Designing a minibinder against UPF0102 protein KC950_01760

This site asks a binder to cover exposed hydrophobic side chains while accommodating charges of both signs right beside them, on a surface made of a helix and neighbouring strand and loop segments. The target is UPF0102 protein KC950_01760 from a Candidatus Saccharibacteria bacterium, and the binder has 67 residues in three helices. All structures and outcomes here are computed rather than measured, so real binding may differ.

Target sequence: MISQSGKVAEQKAAEYLQEQGYKIVATNWRIRVCEIDIVAQKDGCVYFVEVKYRKSQAWGSGLEYITKSKIKQMNFAAEVWMGQNNWNSDCSLAAIEIEDEDYKITSFLTDL

Starting binder: DEEDQFDENFIQWLKRRIKNGNFDRARLRRILRFLKELLKSGERSGDFDEEDIEFLRRLIRKVEKLL

Here is the predicted structure of the unmutated complex.
């Protein structure tokens, strides 16, 4: 079950991407063991976006955000999505970090 | 049903990419290594249900046959 704050964070991330010119293709895409928070497109490239929400920055940010294991999971889910959708053009793994009770976008990284 | 057909569609997509030279064996080996790591991690942590575990085992076997 996705928490209420997790749902709001994902919505805020999708809104941010739209403001940045991305077309939202899917949110909360799931099939089998694969999960992708947001699938977005811009300029012929598809982006597989992980959304990370933290209510407080009390502890070292970045240590737990995108692990090597998570990158591998994202890469596999991306391959599955591209196969299901017959996508043969460019792709990128991305992450959006959201913090605080105001759901502030604090980071957007591409090409992970 | 349609979700079960997904597994076969994904394997056929991989076969086409390999046949057309768009997807080399090195990339397929990296996918295989990742799938094995994911299965091992899921079995230890209990994060995956039995259906997901069996899906991973089946997918690993199919990818191995492509190599």
């Amino acid at each position: 079950m996705i928490s209420q704050s997790g749902k709001v964070a994902e919505q805020k991330a999708a809104e941010y991407l739209q403001e940045q010119g991305y077309k939202i293709v899917a949110t909360n895409w799931r099939i089998r063991v694969c999960e992708i928070d947001i699938v977005a497109q811009k300029d012929g490239c598809v982006y597989f976006v992980e959304v990370k929400y933290r209510k407080s920055q009390a502890w070292g940010s970045g240590l737990e955000y995108i692990t090597k294991s998570k990158i591998k999971q994202m890469n596999f889910a991306a391959e599955v999505w591209m196969g299901q959708n017959n996508w043969n053009s460019d792709c990128s793994l991305a992450a959006i970090e959201i913090e605080d009770e105001d759901y502030k976008i604090t980071s957007f990284l591409t090409d992970l | 049903d349609e979700e079960d057909q997904f597994d076969e569609n994904f394997i056929q997509w991989l076969k086409r990419r390999i046949k057309n030279g768009n997807f080399d064996r090195a990339r397929l080996r990296r996918i295989l290594r990742f799938l094995k790591e994911l299965l091992k991690s899921g079995e230890r942590s209990g994060d995956f249900d039995e259906e997901d575990i069996e899906f991973l085992r089946r997918l690993i076997r199919k990818v191995e046959k492509l190599l």

At the start, binder residues Phe10, Phe34, Leu35 and Leu59 surround target Phe76. Binder helix 3 covers target Val33, binder Asp7 and Glu51 pair with target Arg32, and binder Arg27 pairs with target Glu79.

Round 1. Should Asn22Glu/Leu35Ala/Ser41Asp be made, recognition of the target is predicted to improve. On helix 2, Asp41 forms a salt bridge with target Lys72, where serine had no lasting contact. Ala35 still touches target Phe76, and loop residue 22 stays off the interface. The binder also shifts, bringing its Arg30 against target Glu79. Both the new charge pair and the smaller side chain could help, and all three swaps enter the current lead.

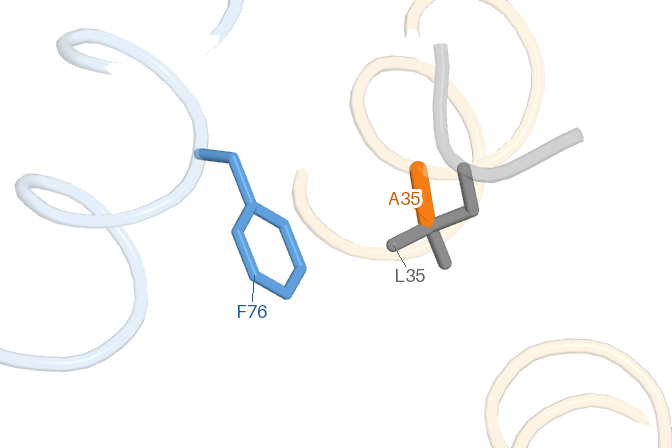
Leu35Ala beside target Phe76, with the old side chain in gray, the new one in orange and the target in blue. Here and below, any dashes link polar atoms that lie close in one sampled model; the text counts only contacts that most of the models share.

Round 2. Next is Asp7Val/Glu22Arg/Phe34Pro, and the predicted call is reduced binding. The model cannot place this variant reliably, so only the old contacts offer clues. Valine cannot keep Asp7's salt bridge to target Arg32. Proline replaces a ring lying against target Asn75, Phe76 and Glu79, and probably distorts helix 2, since it lacks a backbone hydrogen bond donor. The swaps are dropped.

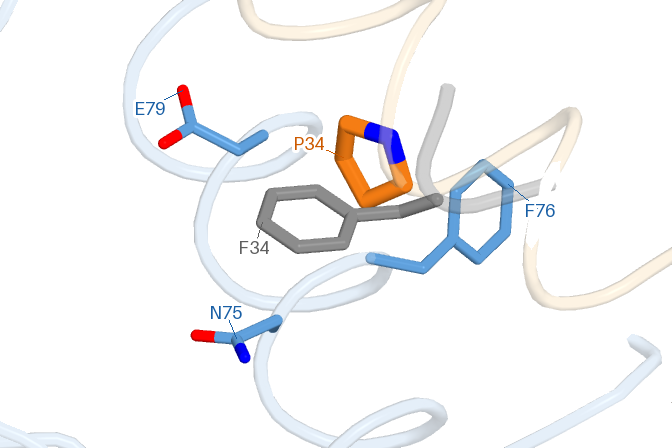
Phe34Pro with target Asn75, Phe76 and Glu79.

Round 3. Assuming the binder acquires Glu22Ala, the modelled complex is about as stable as before. Neither side chain at this loop position holds on to the target, which fits the indifference. The current lead keeps Glu22.

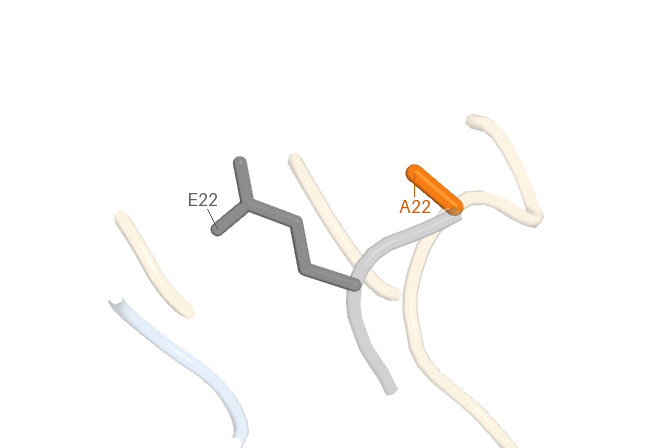
Glu22Ala, with the old binder laid onto the new pose and no target residue near enough to draw.

Round 4. With Phe6Trp/Glu51Ala/Val63Leu, recognition is expected to improve. On helix 1, Phe6 only grazed target Arg32, whereas Trp6 rests on target Ile31. On helix 3, Ala51 gives up a salt bridge to target Arg32, and position 63 remains out of contact. The larger ring reaching a hydrophobic partner is a plausible cause, though it is not tested alone. All three carry forward.

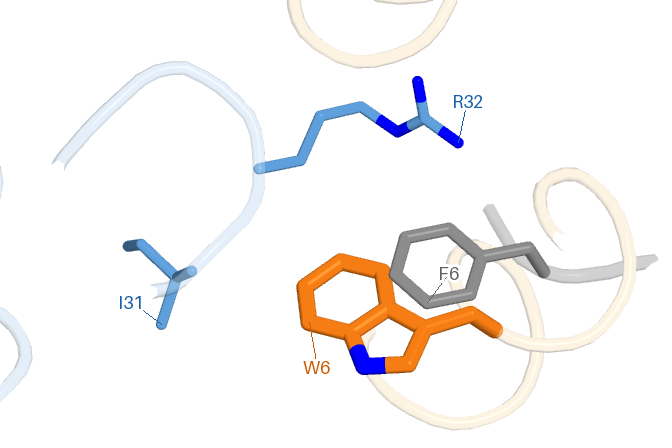
Phe6Trp with target Ile31 and Arg32.

Round 5. For Phe34Ala/Glu37Asp/Leu38Phe/Ser45Asn, all on helix 2, the predicted call is greatly enhanced binding. Phe38 keeps leucine's contacts with target Lys72, Gln73 and Phe76 and extends to Val33 and Cys34. Ala34 still meets target Phe76 and Glu79, while residue 37 remains marginal. Asn45 and Asp41 both gain hydrogen bonds to target Ser69, although Asp41 loses its salt bridge. Moving the aromatic ring one helical turn along may let it span both sides of the site. This becomes the current lead.

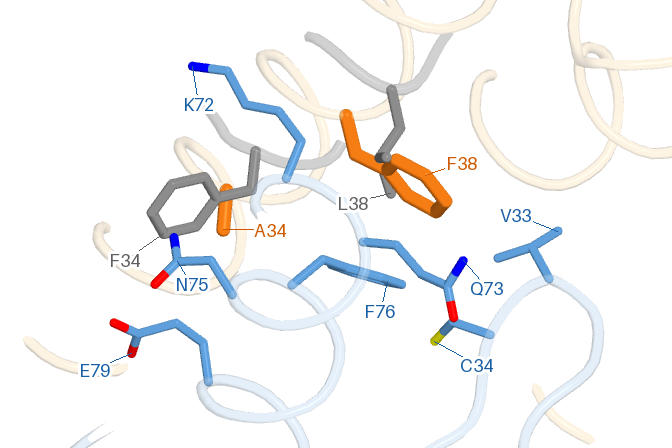
Leu38Phe and Phe34Ala with target Val33, Cys34, Lys72, Gln73, Phe76 and Glu79.

Round 6. Assuming the binder takes Glu3Asp, the complex is predicted to be far less stable. Glu3, early in helix 1, forms a salt bridge with target Arg30, but the shorter aspartate pairs with target Arg32. Binder Trp6 and Asp7 also engage that arginine, while Trp6 leaves target Val80, Phe38 leaves target Lys72 and Phe55 leaves target Val33. Charge is unchanged, so reach seems to be what matters. Glu3 stays.

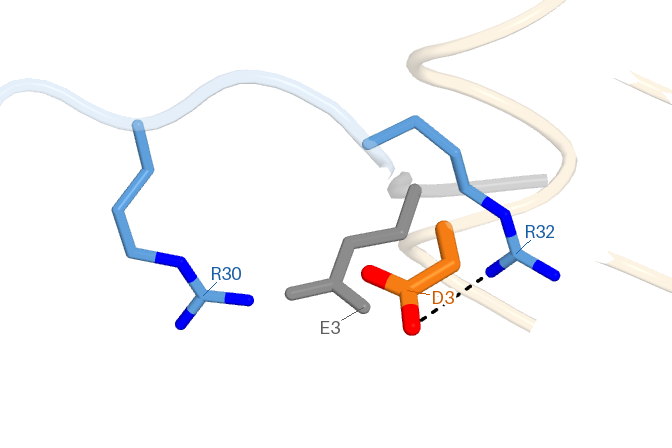
Glu3Asp with target Arg30 and Arg32.

Round 7. Should Phe23Ser/Arg30Asn/Ala35Arg/Phe55Leu be made, predicted recognition deteriorates sharply. No dependable arrangement of the complex emerges. In the current lead, Phe23 touches target Gly83, Arg30 pairs with target Glu79, Ala35 sits against target Phe76, and Phe55 covers target Arg32 and Val33. Forcing a long cation into alanine's space is a reasonable suspect, as is losing the salt bridge. None is kept.

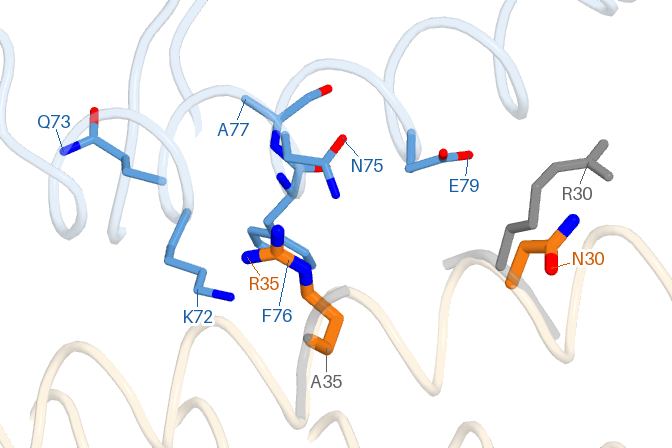
Ala35Arg and Arg30Asn laid onto the earlier design's pose, with target residues including Lys72, Phe76 and Glu79.

Round 8. Looking at Trp6Arg/Trp13Leu/Arg27Lys/Phe38Tyr, the predicted call is little change in binding. Arg6 loses tryptophan's contacts with target Ile31 and Val80, and Leu13 keeps target Gln84 but not Gly83. Lys27 trades target Glu79, Met82, Gly83 and Trp87 for Asn88. Meanwhile, Tyr38 adds hydrogen bonds to target Gln73 and the Val33 backbone, and binder Arg17 bonds to the backbone of target Gly83 and Gln84. Gains may be offsetting losses. The current lead stands.

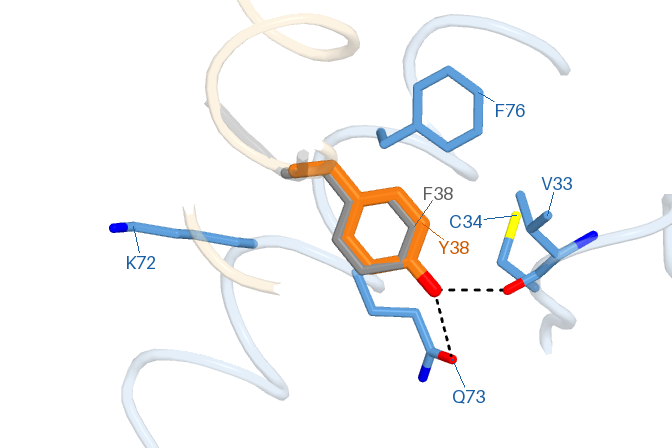
Phe38Tyr with target Val33, Cys34, Lys72, Gln73 and Phe76.

Round 9. If the binder acquires Asp41Gly, the computed complex is much less stable. Aspartate hydrogen bonds to target Ser69 and lies against Lys72, while glycine hardly reaches either. This single swap points to a polar anchor on helix 2, although glycine's flexibility may also weaken the helix. Asp41 is retained.

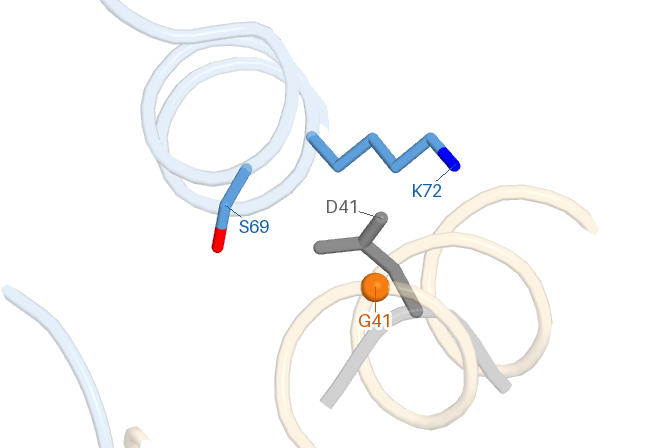
Asp41Gly with target Ser69 and Lys72.

Round 10. Should Ile31Leu be made, modelled recognition improves. This helix 2 residue keeps its contacts with target Glu79 and Val80 and adds Phe76. Leucine branches farther from the backbone, which may fit that ring better. Elsewhere, binder Trp13 gains hydrogen bonds to the backbone of target Gly83 and Gln84, while binder Arg27 loses some packing. Leu31 joins the current lead.

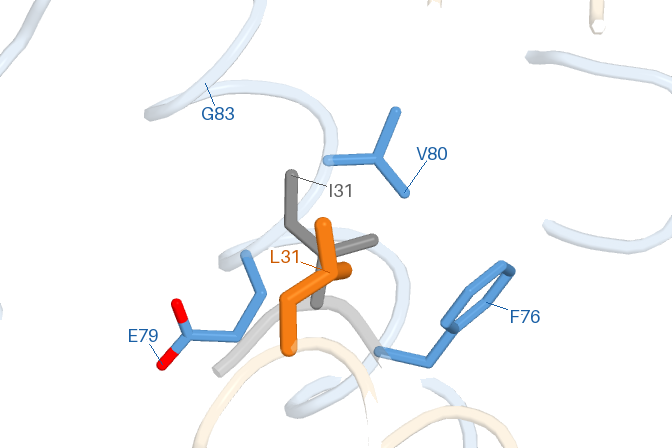
Ile31Leu with target Phe76, Glu79, Val80 and Gly83.

Round 11. On Ala34Val/Ala51Val/Asp52Gln/Leu56Glu, the predicted call is greatly reduced binding. The binder docks differently. On helix 3, Gln52 loses aspartate's salt bridge to target Arg32 and its contact with Val33, and Val51 is out of contact. Glu56 pairs with target Lys72, abandoning the Val33 and Phe76 surface that leucine covered. Val34 touches more of the target helix, but that apparently cannot make up for the disruption of helix 3 contacts. The set is discarded.

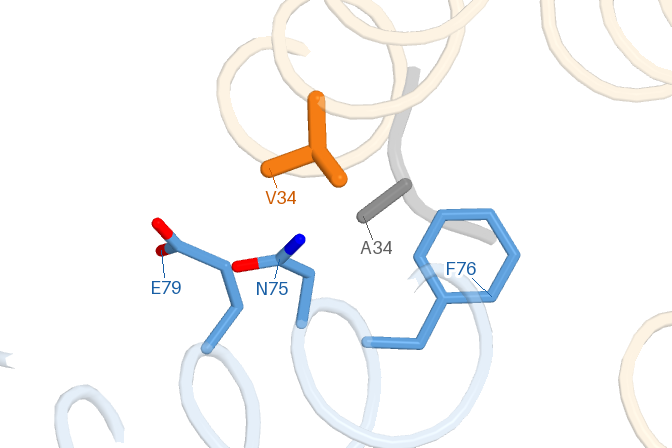
Ala34Val with target Asn75, Phe76 and Glu79.

Round 12. Assuming Arg17Gln/Arg30Asn/Ala35Lys goes in, the complex is expected to be far less stable. The model finds no convincing placement. Arg17 on helix 1 had touched target Asn86, and the other swaps echo round 7 by removing the salt bridge to target Glu79 and putting a long cation beside Phe76. Those two changes travel together both times, so their effects cannot be separated. The current lead is unchanged.

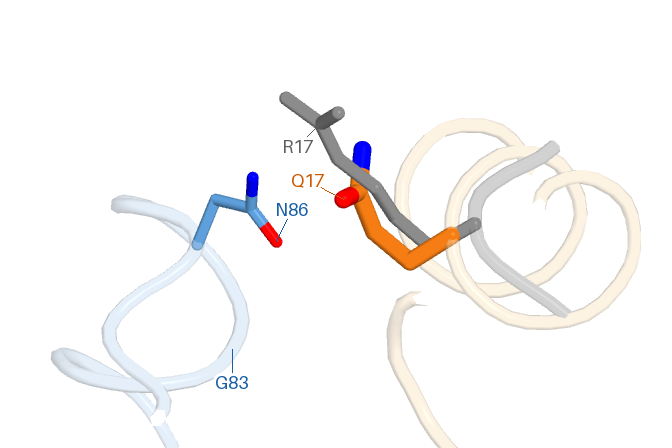
Arg17Gln laid onto the earlier design's pose, with target Gly83 and Asn86.

Round 13. With Ile11Val/Asn20Ser/Phe23Tyr/Asp47Thr, recognition is predicted to improve. In the loop after helix 1, Tyr23 settles onto target Gly83, which phenylalanine only brushed. Glycine leaves backbone exposed for a flat ring to cover, so this may contribute. The other positions have no persistent target contact before or after, but could act through the binder's fold. All four are adopted.

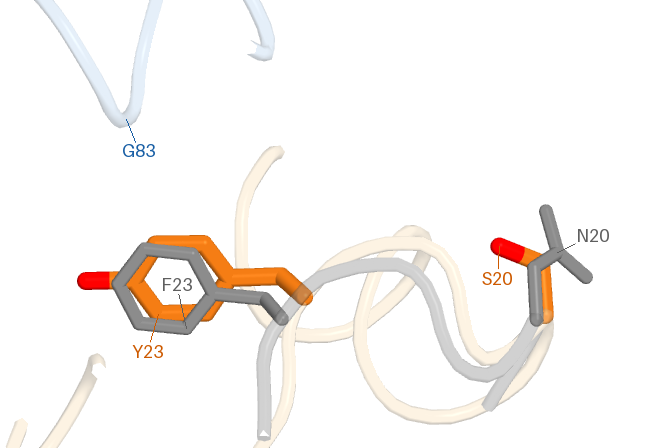
Phe23Tyr and Asn20Ser with target Gly83.

Round 14. For Glu22Thr/Ala34Val/Asp41Asn, the predicted call is much weaker binding. Asn41 loses the hydrogen bond to target Ser69 and the salt bridge to Lys72, which Asp41 has regained in the current lead. Val34 touches target Lys72 instead of Asn75 while keeping Phe76, and Thr22 loses only glancing contacts. The binder shifts, and its Trp13 loses both backbone hydrogen bonds. Either lost charge at 41 or added bulk at 34 could be responsible. Nothing carries forward.

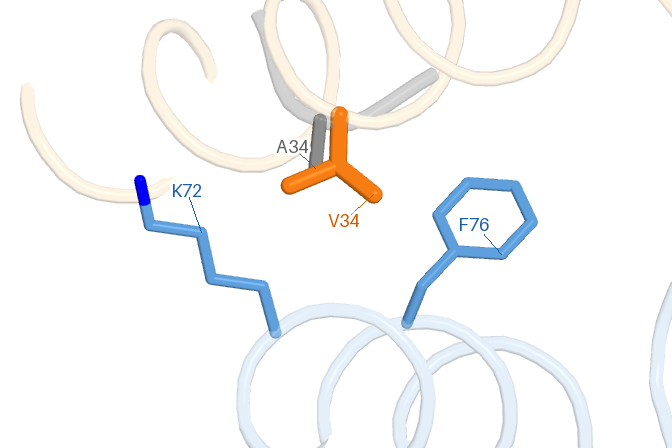
Ala34Val with target Lys72 and Phe76, the old binder laid onto the new pose.

Round 15. Given Trp6Leu/Phe10Trp/Asp41Ser/Ala51Tyr, the modelled complex is far less stable. Leu6 lets go of target Ile31 and Val80, which Trp10 now covers at the expense of Gln84. Tyr51 stays peripheral. Ser41 preserves the hydrogen bond to target Ser69 but cannot form the salt bridge, again hinting that charge matters there, though the helix 1 swaps may share the blame. These are set aside.

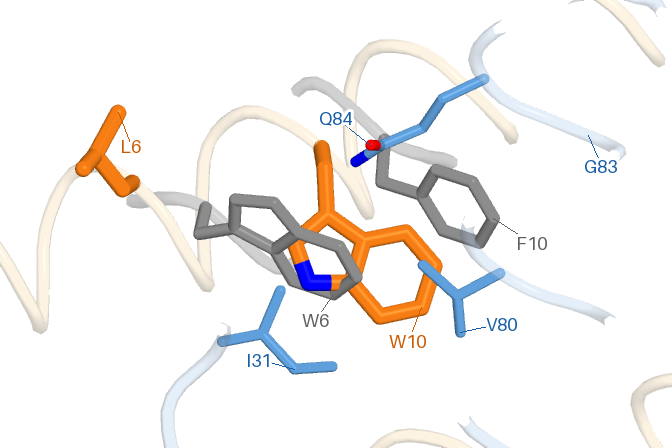
Phe10Trp and Trp6Leu with target Ile31, Val80, Gly83 and Gln84.

Round 16. Should Tyr23Pro/Asp41Glu/Phe55Tyr/Leu56Lys be made, recognition is expected to deteriorate greatly. Glu41 touches target Lys68, Ser69 and Lys72 without aspartate's hydrogen bond or salt bridge, suggesting that length matters as well as charge. Pro23 leaves target Gly83, and Lys56 loses target Phe76 and scarcely reaches Val33. Tyr55 keeps phenylalanine's contacts. The swaps are not taken up.

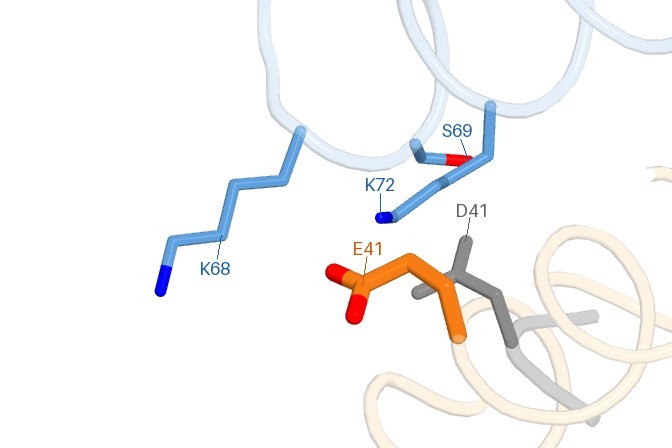
Asp41Glu with target Lys68, Ser69 and Lys72.

The best design comes from round 13 and includes the swaps from rounds 1, 4, 5 and 10. It is predicted to bind far better than the start, with a confidently modelled interface.

Final binder: DEEDQWDENFVQWLKRRIKSGEYDRARLRRLLRAAKDFLKDGERNGTFDEADIEFLRRLIRKLEKLL

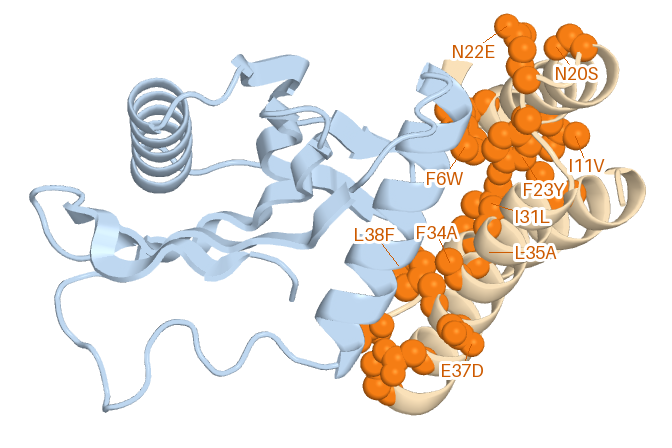
The final complex, with the target in pale blue, the binder in pale orange and side chains that differ from the start as orange spheres.

The predictions favor a hydrophobic cover over target Phe76 and Val33. On the binder, that means leucine at 31, small residues at 34 and 35, and an aromatic ring at 38, supported by Phe55, Leu56 and Leu59. Binder aromatics at 6, 10, 13 and 23 extend the cover across target Ile31, Val80, Gly83 and Gln84, although the tryptophans appear replaceable when other contacts compensate.

Around the rim, the model prefers polar side chains of matching charge and reach: Asp41 for target Ser69 and Lys72, Asn45 for target Ser69, Arg30 for target Glu79, and Asp52 for target Arg32. It also favors glutamate over aspartate at binder position 3, even though that residue is not among the final contacts. Avoid shortening it or stripping away Asp41. On the less direct evidence of combined swaps, also avoid charges at binder positions 35 and 56, valine at 34, and proline at 23 or 34.